An antibody Fv against a Prevotella DUF3127 protein

The surface our antibody covers, on a DUF3127 domain-containing protein from an unclassified Prevotella, is built from a short helical stretch and the strands around it. The helix offers an aspartate, an arginine, an asparagine and a leucine. The strands add a tryptophan and a histidine under the heavy chain, and charged side chains under the light chain. Every structure and every effect on binding described here comes from computation, with no experiment behind it.

Here is the target: MDNLKVKKIMPLQTGVSERGEWKSREVILEEIDERIQYPNQYLVRFTADRVNLVDSIKEGDTVSCHWSSRVREYRTKDGREMAAQELNGWGVKKENV

And here is the starting antibody: VH: EVQLQQSGPELVKPGASVKMSCKASGYDFIKSFMHWVKQKPGQGLEWIGYILPGPDDTKYNEKFKGKATLTSDKSSSTAYMELSSLTSEDSAVYYCARESYLDYWGQGTLVTVSA VL: DIVMTQSPATLSVTPGDRVSLSCRASQSIRSDLHWYRQKSHESPRLLIKYASILESGIPSRFSGSGSGSDFTLSINSVEPEDVGVYYCQNTFTSTLTFGSGTKLEIK

The predicted pose of the binder on its target:
């Protein structure tokens, strides 16, 4: 998706799991359309070596961003079935304007 | 099964250019980094750069800026590297490899620069 | 750039020995460190990714440890087929760097 404004770059998150150390970074992107009062927003998560792509962008930039859209299903402690939309970023690049 | 098939050996003159290929199969070429690595005879490994074919996003080792040019053809799942202004220092085997942890490697392309 | 320092440069061993290869980064790279073996006249092969995760198809005698700036590749019981050059490589930044390699030889 092209023509997205970088609204916020979230802090680097790190941790340790049974599979070793992990890292991720989330970016809030917003569609640029002056005709729309509430432009669509996207929370895109970059993990592992994809995190380094975020170093090339900053808040306020116009970017193109590429993600895979996945749904994660899970069950809460009280047994409710839930689903979460996940946008897994695999490319992001500052646009030339 | 992931495969990276590189083009054959090149014998070239100083000052010329050479363009080599790395044809990928068995995975999502568009979404994966393709890295290029140089190895001079009897020497270690040196990272040249990568291309992310989907957005045509490239990054170069500073030592190879102006020397190497990375491109790709999405329709044929083929990555390319062009080396310009060749000297004897460019004589090496050049590898393509997938992802940043380089889990699959091509067989290498031997470039020999000879007067 | 992050400099990766491998030691020793050459290691001569007897089959059955337990060996350890060292890789040190010039700054913390967390666990963004990978190990490769290159046999003579072959392409490198990934052994261990992210410091400690054994790649599929690699024998269990290989293991990796460390985080931050000091990393170790261990071979529990060396076999003759393990002869080759071992490289470490960092992915902590977008500029990837390799160590100079450790040559493993059988006496």
């Amino acid at each position: 998706m092209d023509n997205l404004k970088v609204k916020k770059i979230m802090p680097l998150q790190t941790g340790v799991s049974e599979r070793g150390e992990w890292k991720s970074r989330e970016v809030i992107l917003e569609e640029i359309d002056e005709r729309i009062q509430y432009p669509n927003q996207y929370l895109v998560r970059f993990t592992a070596d994809r995190v380094n792509l975020v170093d090339s962008i900053k808040e306020g930039d116009t970017v193109s961003c590429h993600w895979s859209s996945r749904v994660r299903e899970y069950r809460t402690k009280d047994g409710r079935e839930m689903a979460a939309q996940e946008l897994n970023g695999w490319g992001v690049k500052k646009e030339n304007v | 099964e992931v495969q990276l098939q590189q083009s054959g050996p090149e014998l070239v003159k100083p000052g010329a250019s050479v363009k080599m290929s790395c044809k990928a199969s068995g995975y999502d070429f568009i979404k994966s980094f393709m890295h290029w690595v140089k190895q001079k005879p009897g020497q270690g490994l040196e990272w040249i750069g990568y291309i992310l074919p989907g957005p045509d996003d490239t990054k170069y080792n500073e030592k190879f800026k102006g020397k190497a040019t990375l491109t790709s053809d999405k329709s044929s799942s083929t990555a390319y590297m062009e080396l310009s202004s060749l000297t004897s220092e460019d004589s090496a085997v050049y590898y393509c490899a997938r992802e940043s942890y380089l889990d699959y490697w091509g067989q290498g392309t031997l470039v020999t620069v000879s007067a | 750039d992050i400099v990766m320092t491998q030691s020793p440069a050459t290691l001569s061993v007897t089959p059955g020995d337990r060996v350890s290869l060292s890789c040190r980064a010039s700054q913390s790279i967390r666990s963004d460190l990978h190990w490769y073996r290159q046999k003579s006249h072959e392409s490198p092969r990934l052994l261990i990714k992210y410091a400690s995760i054994l790649e599929s198809g690699i024998p269990s005698r290989f293991s990796g440890s460390g985080s931050g700036s000091d990393f170790t590749l261990s071979i529990n019981s060396v076999e003759p087929e393990d002869v080759g050059v071992y490289y470490c490589q960092n992915t902590f930044t977008s500029t990837l760097t390799f160590g100079s390699g450790t040559k493993l030889e059988i006496k």

Binder residues carry H: for the heavy chain or L: for the light chain, and are numbered sequentially along each, not by an antibody scheme. Residues without a prefix, such as histidine H66, are the target's.

At the start, H:I30 and H:K31 lie against W90, and H:K31 also hydrogen bonds to S68 and, through its backbone, to R50. H:F33 covers D49, R50 and L53, while H:P55 rests on H66. H:E99 forms a salt bridge with R50 but sits near the like charge of D49, to which H:S100 hydrogen bonds. On the light chain, L:S31 hydrogen bonds to E21, L:D32 pairs with K23, L:I53 leans on R19, and the L:T91 backbone bonds to N52. We compare each variant with the best design so far, the incumbent.

We begin with L:S31D, in CDR-L1, and predicted binding is about unchanged. The serine hydrogen bonds to E21 through both backbone and side chain. Aspartate stays against E21 but gives up those bonds and brings a like charge close. That looks costly, so the contacts do not explain the tie. We keep the serine.

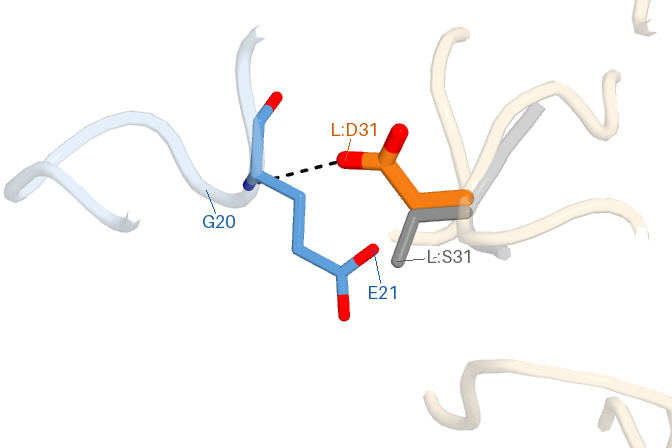
L:S31D beside G20 and E21, with the old side chain in gray, the new one in orange and target residues in blue. In every panel, a dashed line is a polar contact in that particular model; the text goes by what most predictions agree on, which may be fewer bonds.

The pair H:S32G/L:S31A is predicted to bind far worse. In the incumbent, H:S32 of CDR-H1 only grazes R50 and L:S31 bonds to E21; the variant has no reliable placement on the target. Alanine lacks the hydroxyl, and glycine may loosen the heavy-chain loop. Since aspartate loses the E21 bonds without penalty, we might suspect the glycine, but the pair does not isolate it.

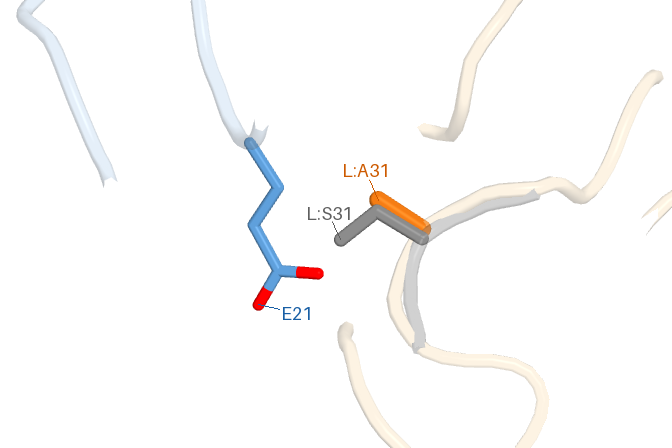
The L:S31A change, shown with E21.

L:S94Y, in CDR-L3, ranks worse. The serine makes only glancing contact with N52, and with tyrosine the model cannot settle on a binding arrangement. Perhaps an aromatic ring needs more room than this edge of the helix offers.

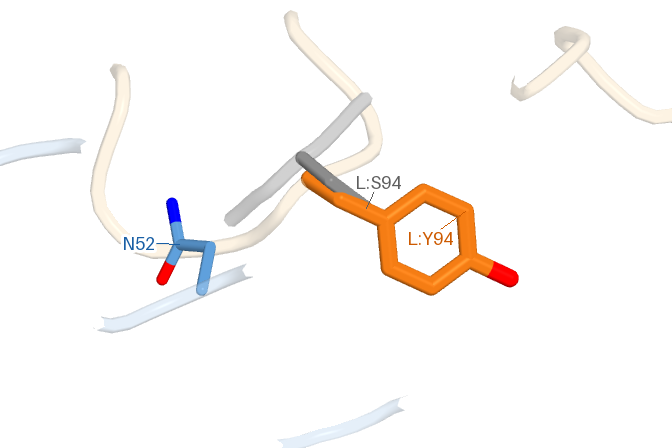
L:S94Y next to the target's N52.

With H:S32W, predicted binding is much weaker. A small residue at the fringe of R50 becomes the largest available, and no dependable complex emerges. The indole may crowd the loop or its neighbors. The starting design remains the incumbent.

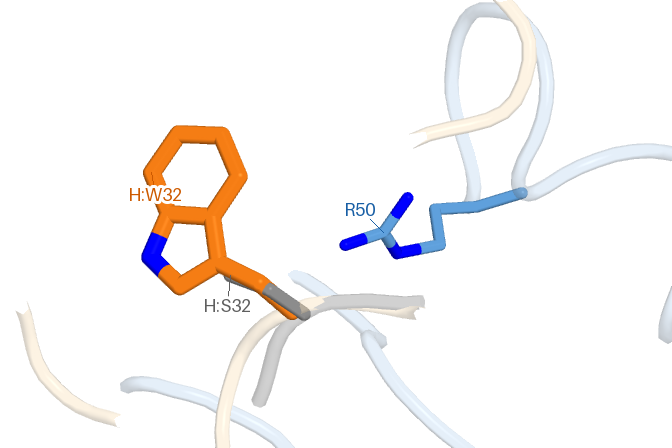
H:S32W near R50, with the variant laid onto the earlier design's pose.

H:K31T/H:D57M is predicted to destabilize the complex. The lysine engages R50, S68 and W90, whereas H:D57 in CDR-H2 just brushes L53 and V92. The variant's position is too uncertain to read contacts from. Threonine is probably too short both to lie along the tryptophan and to reach S68, although the methionine may share the blame.

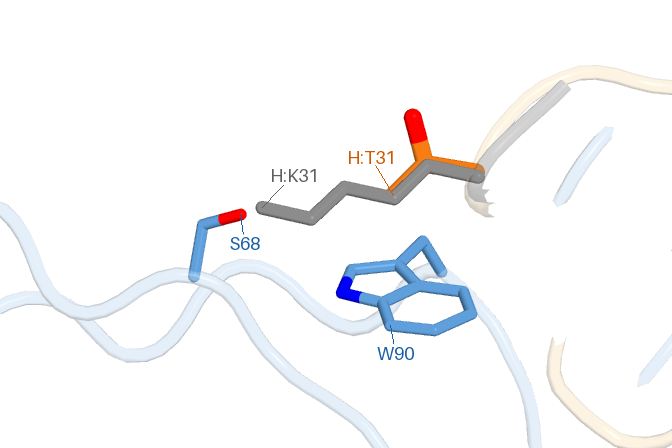
H:K31T with S68 and W90.

H:P55T, in CDR-H2, ranks about level with the incumbent. Threonine rests on H66 as proline does, and adds a backbone hydrogen bond to K93. That gain may be offset by losing the rigidity of proline's ring. The change is not kept.

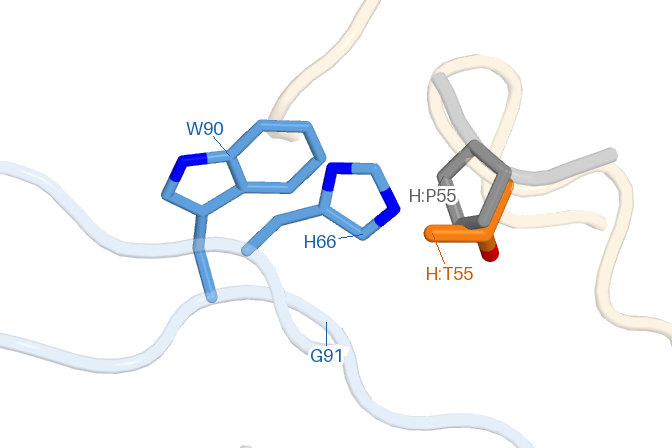
H:P55T among H66, W90 and G91.

L:S94G is predicted to bind better, and becomes the incumbent. Glycine, like serine, scarcely meets N52, so the differences lie elsewhere: L:Y50 gains a hydrogen bond to D49, framework residue L:S67 gains one to E21, and H:S100 loses its hydrogen bonds to D49. A smaller, more flexible residue may let the light chain settle differently, which would fit the poor result with tyrosine.

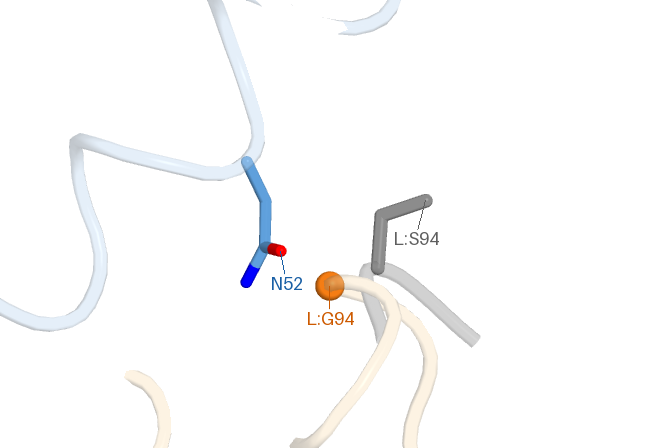
L:S94G alongside N52.

H:S32H/L:S31N ranks better, and both changes carry forward. Histidine remains at the fringe of R50. Asparagine stays against E21, replacing the serine's bonds with a hydrogen bond to that residue's backbone. A neutral amide can donate a bond here without the repulsion aspartate brings, which may help. Histidine could also support its own loop without the bulk of tryptophan, so we cannot divide the credit.

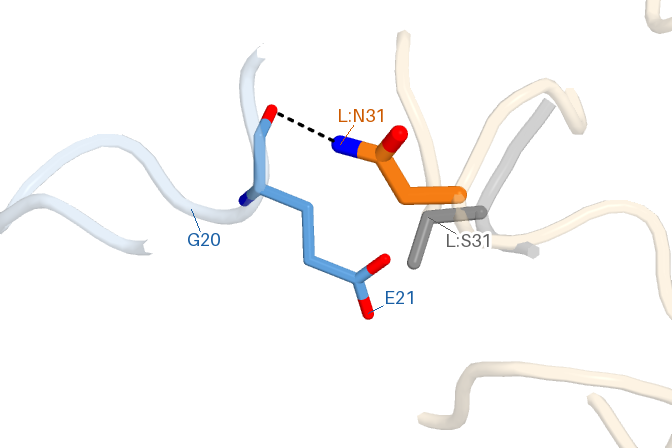
L:S31N with G20 and E21.

L:I53L, in CDR-L2, leaves predicted binding essentially where it is. Isoleucine lies against R19, while leucine, branching one carbon farther out, hardly reaches it. The contact apparently contributes little, and the incumbent keeps its isoleucine.

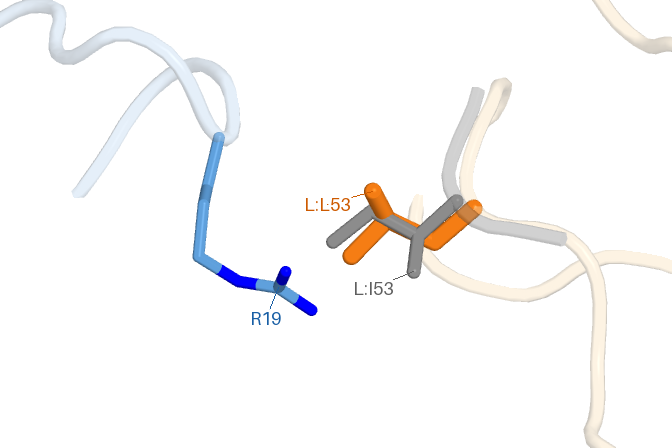
L:I53L beside R19.

H:P55A/H:D57L is predicted to stabilize the complex, and we adopt both. Proline's contact with H66 gives way to light touches from alanine on H66, W90, G91 and K93. Leucine lies against K93, as the aspartate does by this stage. Nearby, H:L52 comes onto W90 and H:I30 leaves it. Leucine may suit the hydrocarbon stem of the lysine, and alanine may let the loop shift, but neither is tested alone.

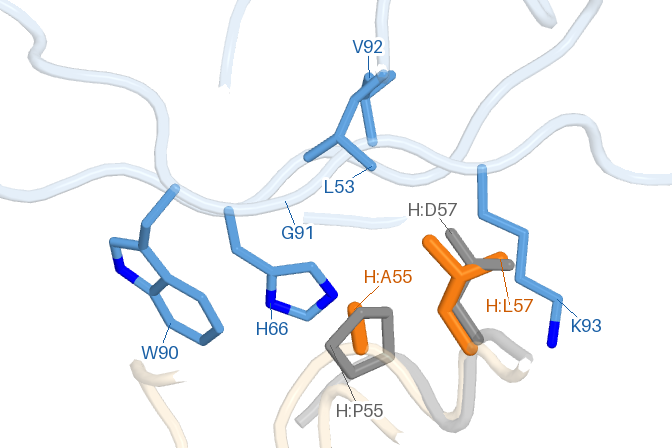
H:P55A/H:D57L with L53, H66, W90, G91, V92 and K93.

H:F33E, in CDR-H1, ranks far worse. The incumbent's phenyl ring covers R50 and L53, and with glutamate there is no trustworthy docking. An acid might seem a natural partner for arginine, but it gives up a broad nonpolar face and adds charge in the neighborhood of D49 and H:E99. Either could account for the loss.

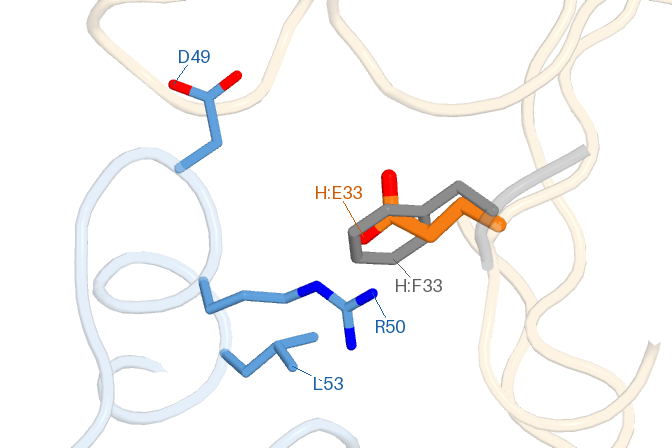
H:F33E facing D49, R50 and L53.

For H:L57A/L:G94L, predicted binding is far weaker. Alanine nearly loses touch with K93, and H:L52 comes off W90. The new light-chain leucine does fit against N52 and L53, so added contact in one place is no guarantee of a gain overall. Bulk there may displace the antibody, the trimmed CDR-H2 may lose support, or both. The incumbent stands.

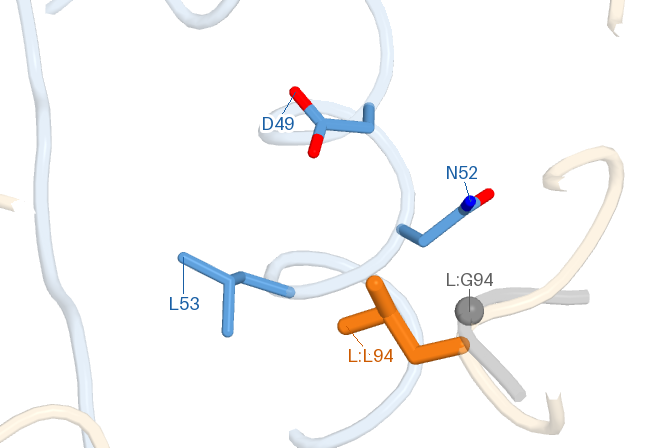
L:G94L with D49, N52 and L53.

H:L52I, in CDR-H2, is predicted to bind better and takes over as incumbent. Where leucine contacts W90, isoleucine reaches both W90 and L53, and H:A55 now settles against H66. Branching close to the backbone seems to suit the nonpolar patch between helix and strand.

The surroundings of D49 change too. Its nearby like charge is now L:D32 instead of H:E99, and it gains a hydrogen bond from L:Y50 while losing one from H:S100. We meet that same exchange of bonds with L:S94G, so these evidently come and go between models.

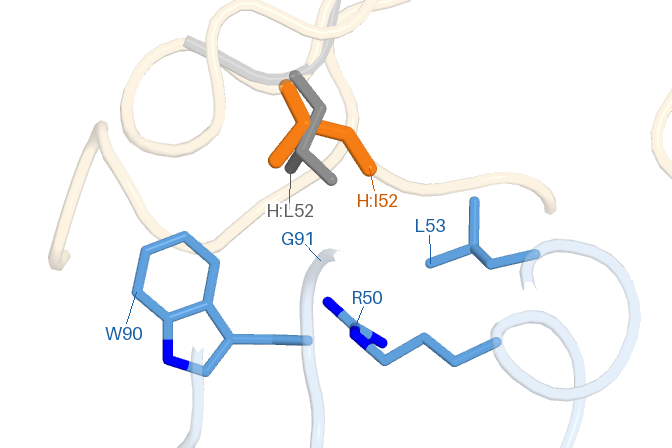
H:L52I among R50, L53, W90 and G91.

H:K31F/H:G54L is predicted to destabilize the complex severely. Beforehand, the lysine ties together R50, S68 and W90, and the glycine skims H66 and W90; afterward, the antibody cannot be placed with confidence. Phenylalanine cannot supply the side-chain bond to S68, and leucine may crowd or strain CDR-H2. Once again, the lysine's share is not isolated.

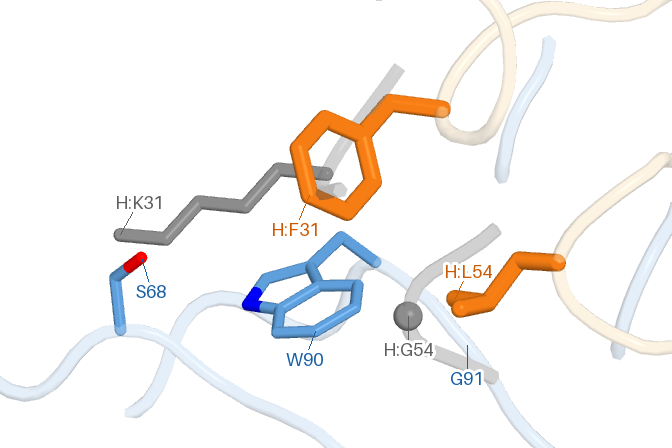
H:K31F/H:G54L with S68, W90 and G91.

H:I52M ranks worse. Methionine keeps the contact with W90 but drops L53. Elsewhere, L:T91 loses a hydrogen bond to D49, and H:E99 is again close to that aspartate. Leucine and methionine both miss L53 and both trail isoleucine, which suggests that shape matters here beyond simple hydrophobicity. Isoleucine stays.

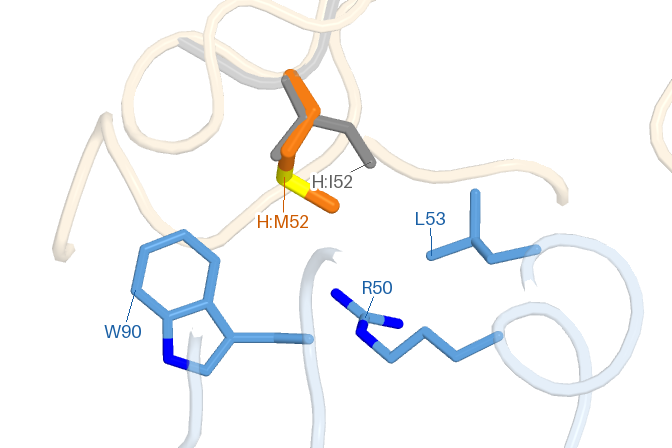
H:I52M beside R50, L53 and W90.

With H:A55N, predicted binding is much weaker. Alanine sits against H66, whereas the asparagine variant finds no convincing fit. Its amide may reach too far or be costly to bury. Polarity alone is an unlikely explanation, since threonine is tolerated here in the starting design.

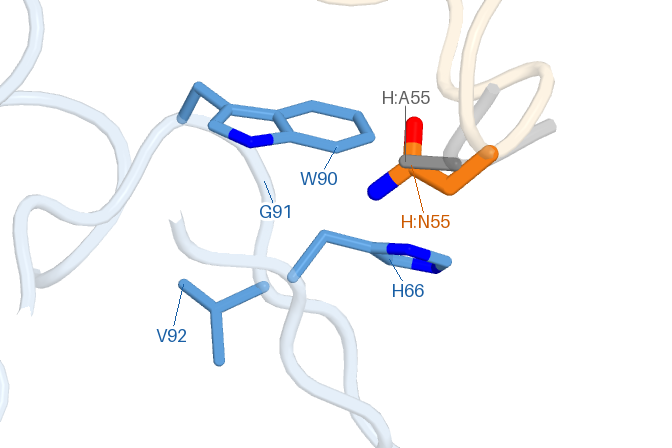
H:A55N with H66, W90, G91 and V92.

H:S100R/L:D32Q, in CDR-H3 and CDR-L1, is predicted to bind far worse. The serine lies against D49, and the aspartate pairs with K23 while sitting near D49's like charge. On paper, arginine could pair with D49 and glutamine ease the repulsion, yet no reliable complex results. The arginine may not fit, or the K23 salt bridge may be too valuable to lose. Neither change is kept.

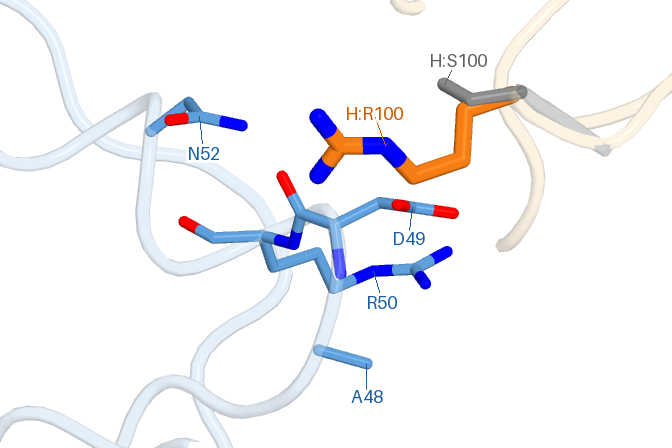
H:S100R near A48, D49, R50 and N52, with the variant laid onto the earlier design's pose.

The best design overall is therefore H:S32H/H:L52I/H:P55A/H:D57L/L:S31N/L:S94G. It ranks far better than the start, and its interface is predicted with confidence.

Here is its sequence: VH: EVQLQQSGPELVKPGASVKMSCKASGYDFIKHFMHWVKQKPGQGLEWIGYIIPGADLTKYNEKFKGKATLTSDKSSSTAYMELSSLTSEDSAVYYCARESYLDYWGQGTLVTVSA VL: DIVMTQSPATLSVTPGDRVSLSCRASQSIRNDLHWYRQKSHESPRLLIKYASILESGIPSRFSGSGSGSDFTLSINSVEPEDVGVYYCQNTFTGTLTFGSGTKLEIK

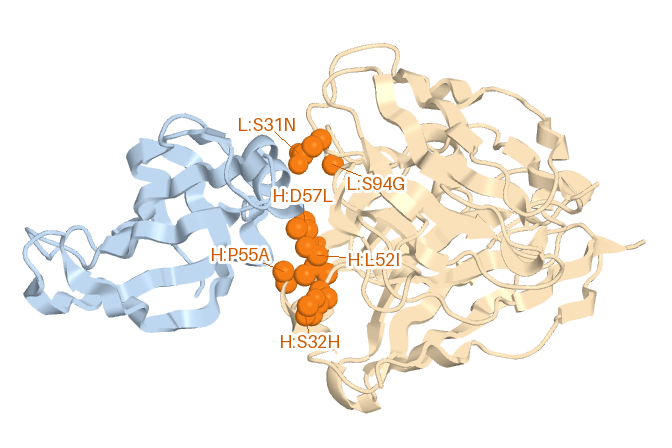
The whole final complex, with the target in pale blue, the binder in pale orange and side chains that differ from the start as orange spheres.

So what does this target want? On the heavy chain, the predictions favor well-shaped nonpolar cover: aromatic H:F33 over R50 and L53, and beta-branched H:I52 spanning L53 and W90. They favor compact H:A55 at H66 together with H:L57 along K93, where the H:D56 backbone also bonds. The best design retains long H:K31 across W90 to S68, and acidic H:E99 opposite R50, though the latter is never varied.

On the light chain, the predictions favor tiny L:G94 and, jointly with H:H32, neutral L:N31 at the backbone of E21. Polar partners complete the modelled interface: L:R30 and L:S67 at E21, L:D32 at K23, and L:Y50 and L:T91 at D49, where small H:S100 also sits.

They disfavor an acid in place of H:F33, leucine or methionine at H:I52, asparagine at H:A55, tryptophan at H:H32 and bulk at L:G94. Replacing H:K31, H:G54, H:S100 or L:D32 also looks risky, although that warning rests on paired changes alone.